The target was a cellulase from Dikarya.

Target sequence: MKYSVTFLLALASAAHALSGQATTTRYYDGTEGACGCGFTSGNFAWQTGISSGVYTAAASQALFGDDSTWCGTGCGTCYELTSTGDSPCSSCGAGGASGESIIVMVTNLCPNSGNAQWCPAVGGTNDYGYSYHFDIMASSSALGEVLGDNPVVNFSEVACPSAATTDYDQCVCATS

Starting minibinder sequence: MTKEEFDRRYEALQQRQDDFQKELEERAKGGMTDAEKEEFARQFLKKVIPEMKELYAYARKHGIQIHFPPIVV

Backbone model:
């Protein structure tokens, strides 16, 4: 008689861990963003580049912090995004990469006032019926190969890789 | 630069980004590949980054918080 109980789980952190489905898009500017992780001459290469499967993202308001436009409570939080393979509409992107995952750190805000189509307000939805959005900083075309083209993702909060935590300590909001 | 000039330039650049976002969305309805969307966004950013750097420099010097919403592609 034997029994393997340890195979069940990934540890899902229960309290205040956000999980669910989100739409995704991309952006290409390496500006400071709302977490103060500015474009400062190469010190933030991981924010503007792809390394070890860790990306940065501008998150919609609920992920960033309910009433904040600067240094929201979501700044520096990491999520694992897993592609569903589908985009939310026929002109939204081709999707793909079903079941593939990346890790993102929230370093910026995608405000509803700046893009209501994609970035929902707290308590609302975007045009596709989703309450969460990640706009992923994509410095190269490699994001499309690893996550797909603007897919809907399943997301869950995860511990940040230690290198990403170290890099986040350089952001203005890490000390506030 | 004066605070009044900064305010006008900051608002003007925000409007340019809003206008570009709308143009990108309209063109994407006609069909664009990922590479075409990326190049279109990168050309816009190339034009506006010098002005953004000036505005960020002023804001940082004077303790003013600014943010440019990302261009969503």

All structures and binding effects described here were computed, not measured, and the predictions may be mistaken.

## Variant 1: R60F

R60F ranked far lower than the starting design. In the binder's second helix, R60 had formed a salt bridge with target E32, a pairing that phenylalanine cannot make. Losing the charge may have mattered, but the variant had no reliable modelled pose in which to examine the cause. The starting sequence remained the working design.

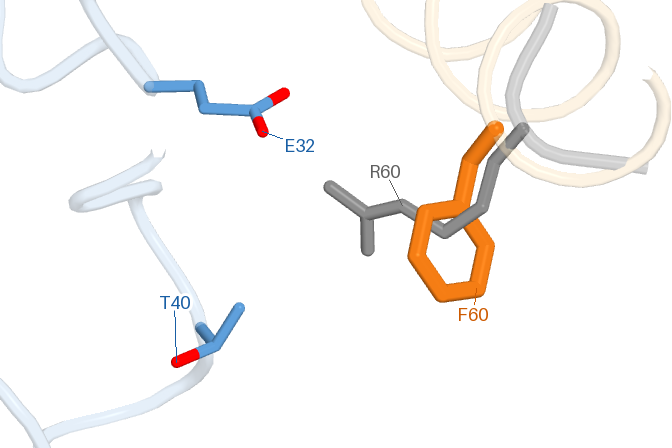
R60F near target E32 and T40, with the variant laid onto the earlier pose, the old side chain in gray, the new one in orange and target residues in blue. Each close-up shows one of several predicted models, with close polar atoms joined by dashes; the text counts only contacts that most of the models share.

## Variant 2: Q21N + K53E

Q21N + K53E came out behind in the prediction and was set aside. In the first helix, Q21 had grazed target N115, whereas the shorter asparagine found no steady partner. Position 53, in the second helix, only brushed target F39 with either charge. Elsewhere, binder R42 lost its contacts with target Y28 and S139, and binder V72 left target N115. Neither substitution could be blamed individually.

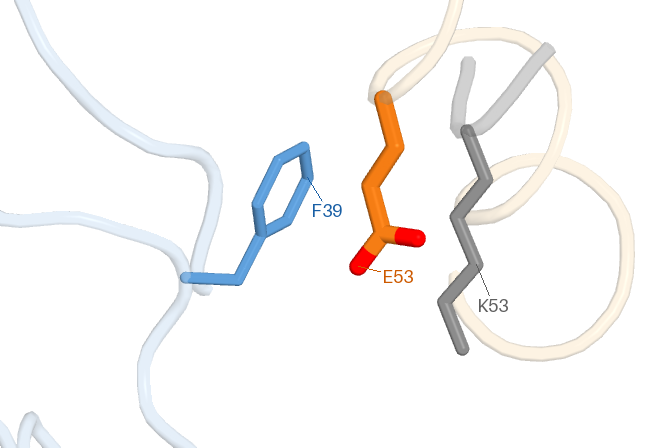
K53E beside target F39.

## Variant 3: E25N + Q65K

E25N + Q65K was predicted to boost binding. E25, in the first helix, had scarcely reached target N115 and Q117, but asparagine packed against Q117 and hydrogen-bonded to it. In the binder's C-terminal loop, K65 lay against target W70 as glutamine had. The new pairing of amides was a plausible source of the gain, although neither substitution was tested alone. Both entered the working design.

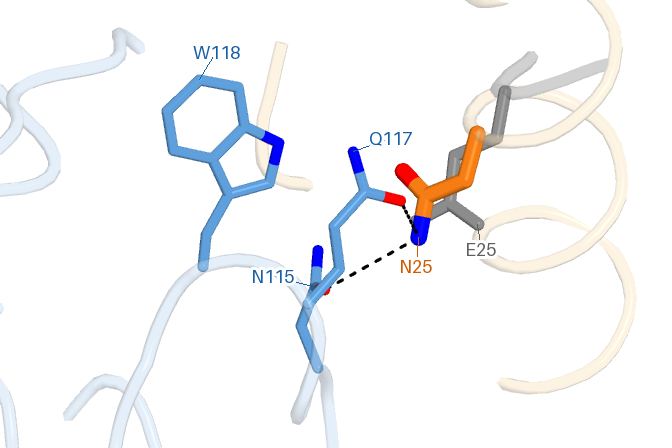
E25N with target N115, Q117 and W118.

## Variant 4: Y56L

Y56L ranked lower, so tyrosine was retained. Its ring had extended from the second helix to rest on target T31, while leucine made only glancing contact with target E32 and T40. Binder N25 and H67 also lost packing against target Q117 and L109, respectively, though binder E38 gained a hydrogen bond to the backbone of target S141. Leucine probably lacked the reach to replace the ring.

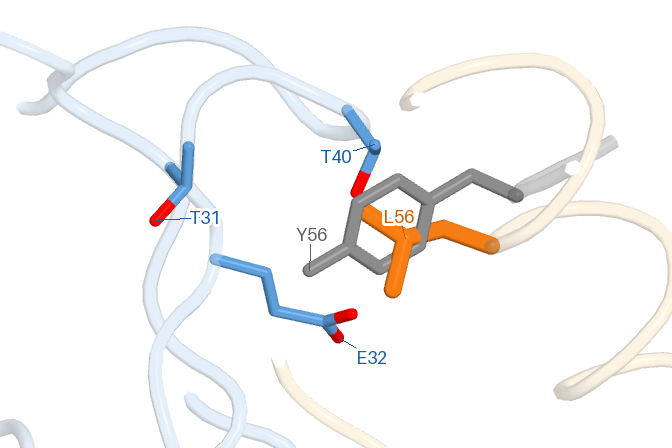
Y56L with target T31, E32 and T40.

## Variant 5: K37L

K37L left the ranking essentially unchanged and was not adopted. K37, in the second helix, had sat near the like charge of target R26. Leucine removed that potential repulsion but made no lasting contact of its own. Binder K53 gained packing on target F39, while binder N25 lost its packing on target Q117. The proximity of the positive charges apparently cost little.

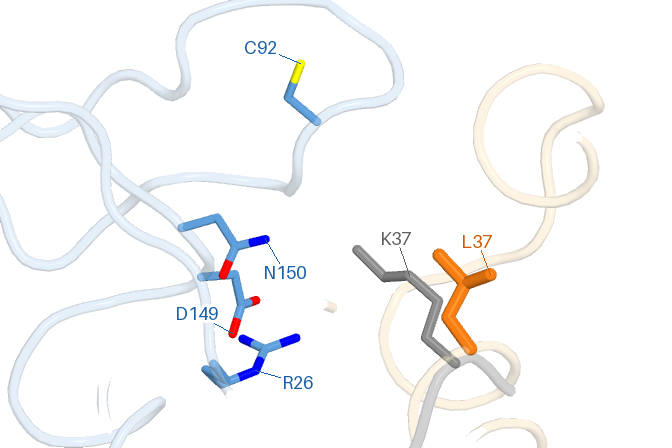
K37L with target R26, C92, D149 and N150.

## Variant 6: V73P

V73P was predicted to destabilize the complex severely and was discarded. The binder's terminal valine had packed against target R26 and Y28, while its backbone hydrogen-bonded to target N150 and to the backbone of R26, a strand residue. Proline lacks an amide hydrogen and restricts the chain's conformation, so it may have prevented this pairing. No dependable pose emerged to confirm that.

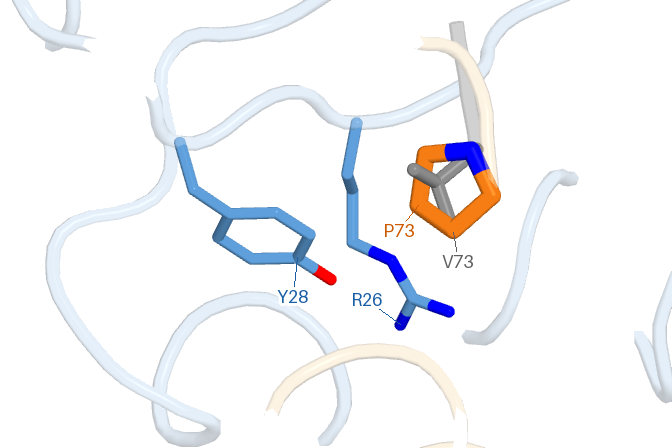
V73P beside target R26 and Y28.

## Variant 7: E38L

With E38L, the design came out far behind in the prediction, and glutamate stayed. Both side chains packed against target Y28 from the second helix. However, binder D34 lost its packing on target D149 and binder L45 its packing on Y28, while binder K53 gained contact with target F39. These shifts hardly explained so large a drop, but they suggested that touching Y28 was not all that position 38 required.

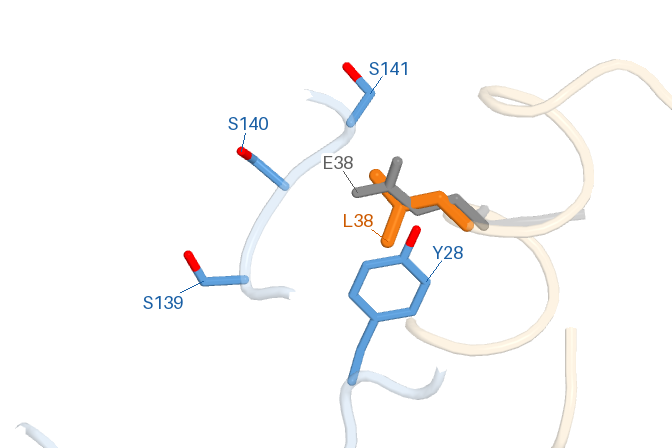
E38L with target Y28, S139, S140 and S141.

## Variant 8: H67F

H67F ranked higher and became the working design. In the C-terminal loop, histidine had packed against target G33, A34 and L109 and hydrogen-bonded to target N108. Phenylalanine gave up that bond and the G33 contact, but kept A34 and L109 and reached target P111. A hydrophobic ring probably suited this nonpolar patch better. Binder K37 also gained a salt bridge with target D149, while binder N25 lost packing on target Q117.

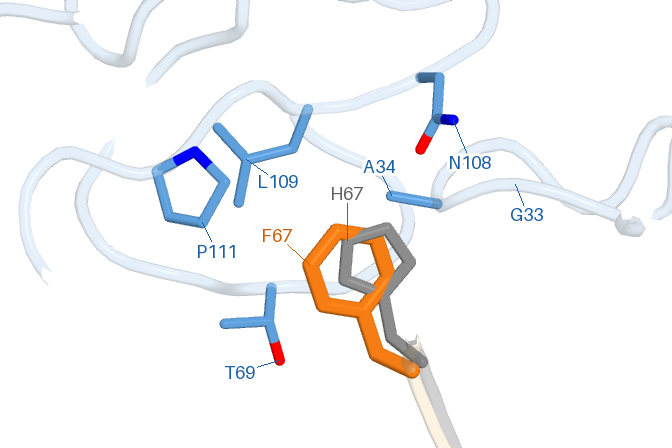
H67F with target G33, A34, T69, N108, L109 and P111.

## Variant 9: L45F

L45F was predicted to diminish binding sharply and was not kept. From the second helix, leucine had contacted both Y28 and D29 of the target, whereas phenylalanine kept only D29. Binder M52 gained packing on target T31, but the hydrogen bond from binder N25 to target Q117 and the salt bridge from binder K37 to target D149 disappeared. The larger, rigid ring may have fitted poorly enough to disturb distant contacts.

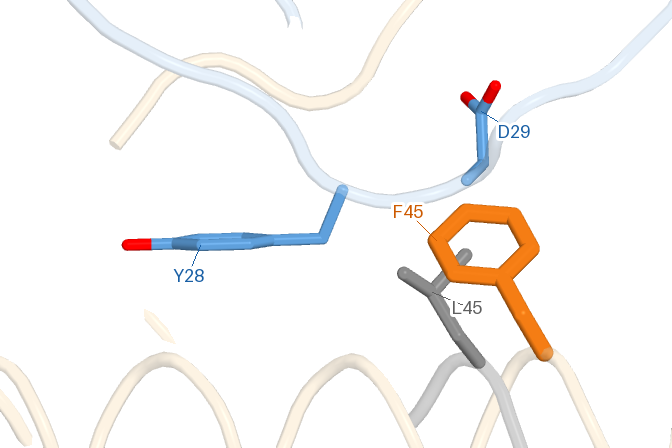
L45F beside target Y28 and D29.

## Variant 10: D34W + E38Q

D34W + E38Q ranked much lower, leaving the working design as it was. In the second helix, D34 had formed a salt bridge with target R26 while lying near the like charge of target D149. Tryptophan instead packed against target R26, S140 and S141. Q38 left target Y28 and only skimmed target A138, S139 and S140, and binder K37 lost its salt bridge with D149. Given the result for E38L, replacing the glutamate was a possible cause, but the effects could not be separated.

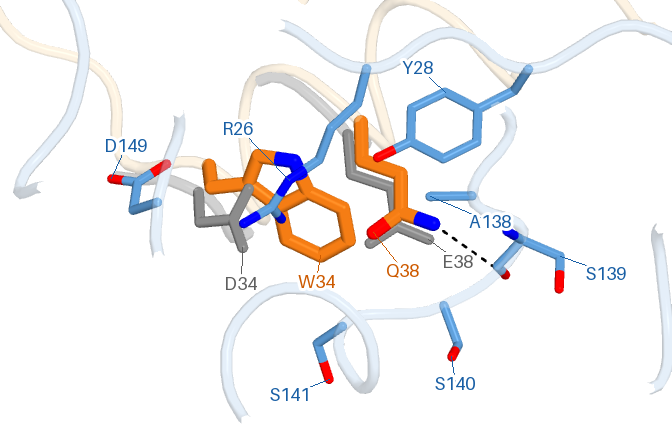
D34W + E38Q with target R26, Y28, A138, S139, S140, S141 and D149.

## Variant 11: F67D

F67D came out far behind in the prediction, and phenylalanine was retained. The ring had covered target A34, L109 and P111, whereas aspartate held no stable contact. Binder R60 also left target T40, and binder M52 met target T31. A short, charged side chain is costly to bury against nonpolar groups, so the result supported the inference from H67F that this site favored a hydrophobic ring.

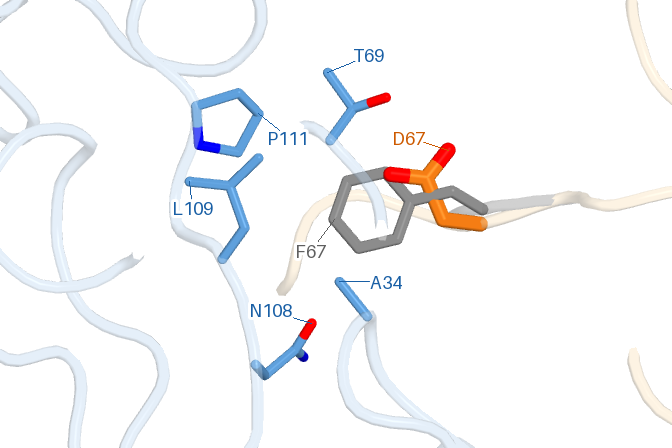
F67D with target A34, T69, N108, L109 and P111.

## Variant 12: K29Q + P70M

K29Q + P70M was predicted to destabilize the complex greatly and was dropped. In the first helix, glutamine lost the faint contact of K29 with target S91. In the loop, M70 kept proline's contact with target Y27 and added target A58. Binder E38 and M52 gained contacts too, but binder K37, L45 and R60 lost theirs with target D149, Y28 and T40, respectively. Proline may have held the loop in a useful shape, although the paired substitution left this uncertain.

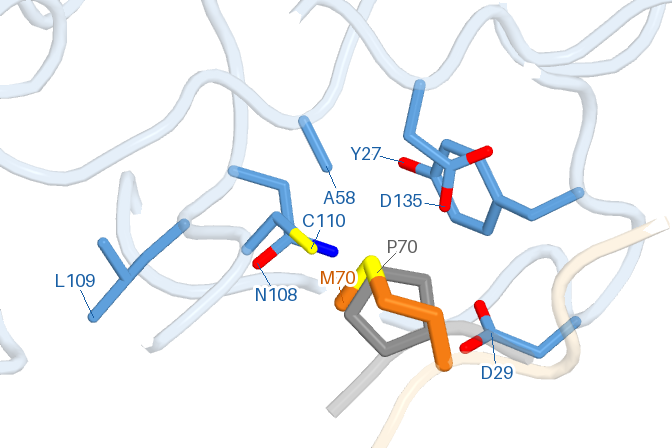
P70M with target Y27, D29, A58, N108, L109, C110 and D135.

## Variant 13: K29R + V72E

K29R + V72E ranked far lower and was not carried forward. Arginine, too, lost the slight touch on target S91. Near the binder's C terminus, V72 had nestled among target T25, N115, W118 and D135. Glutamate lost that packing and brought a negative charge close to D135. The pose shifted, breaking the links from binder N25 to target Q117 and from binder K37 to target D149. Repulsion and lost packing at position 72 were likely causes, but a contribution from K29R could not be excluded.

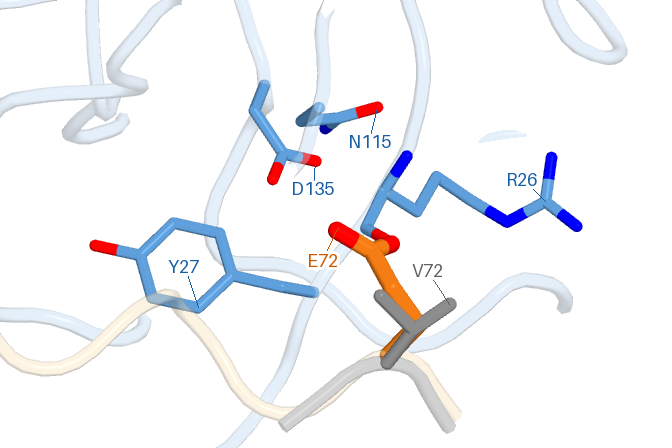
V72E with target R26, Y27, N115 and D135, with the old binder laid onto the new pose.

## Variant 14: D34Y

D34Y came out ahead in the prediction and joined the working design. Tyrosine surrendered aspartate's salt bridge with target R26 but removed the like-charge pairing with target D149. It packed against target R26, G144 and D149 and hydrogen-bonded to the backbone of G144, while its own backbone bonded to R26. These gains apparently outweighed the salt bridge. The earlier tryptophan had settled differently, but because it came with E38Q, the rings could not be compared directly.

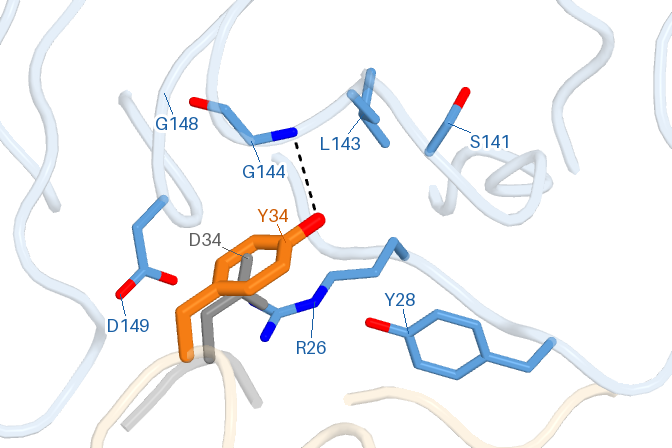
D34Y with target R26, Y28, S141, L143, G144, G148 and D149.

## Variant 15: E38K

E38K was predicted to diminish binding substantially, so glutamate was kept. Lysine still packed against target Y28, but binder Y34, one helical turn away, lost its hydrogen bond to target R26 and its contacts with target G144, bonding to Y28 instead. Every variant that replaced E38 had removed its negative charge and ranked far lower. The glutamate may have supported the local arrangement, although its direct contacts did not show how.

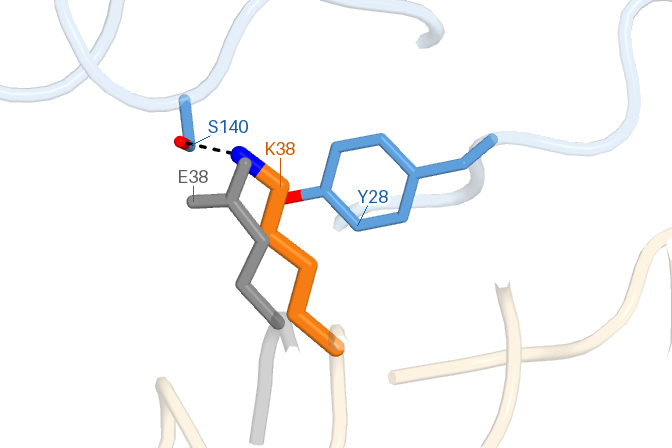
E38K beside target Y28 and S140.

## The resulting design

The best design was variant 14, carrying E25N + D34Y + Q65K + H67F. It ranked far higher than the starting design, and its interface was predicted with confidence.

Final sequence: MTKEEFDRRYEALQQRQDDFQKELNERAKGGMTYAEKEEFARQFLKKVIPEMKELYAYARKHGIKIFFPPIVV

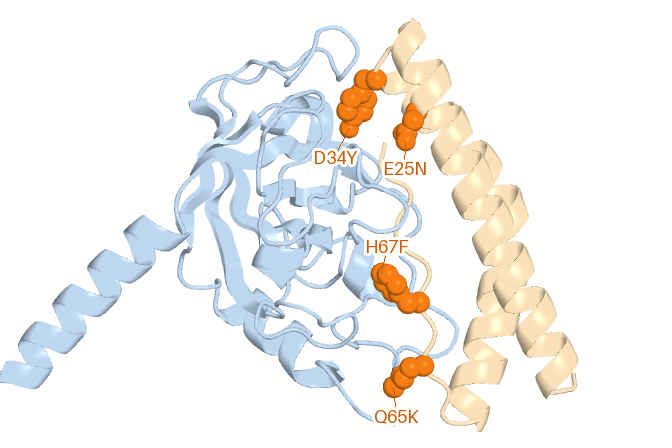
The final complex, with the target in pale blue, the binder in pale orange and the side chains that differ from the start as orange spheres.

## What the predictions favor

The modelled interface rested mainly on the binder's second helix and C-terminal loop. Along the helix, the predictions favored tyrosine at 34, packing and hydrogen-bonding between target R26 and G144. Around target Y28, they favored glutamate at 38 and leucine at 45. Further along, they preferred tyrosine to leucine at 56, against target T31 and E32, and arginine to phenylalanine at 60. In the final model, R60 packed on target F39, so its original salt bridge may not have been the whole reason.

In the loop, the predictions favored a hydrophobic ring at 67, over target A34, L109 and P111, and a residue at 73 whose backbone could pair with target R26. Paired substitutions gave more tentative support to proline at 70, a compact nonpolar side chain at 72, and the combination of N25 and K65, facing target Q117 and W70.

The changes to avoid, by these predictions, were removing the negative charge at 38, enlarging 45 to phenylalanine, placing proline at 73, and introducing an acidic side chain at 67 or, probably, at 72 beside target D135.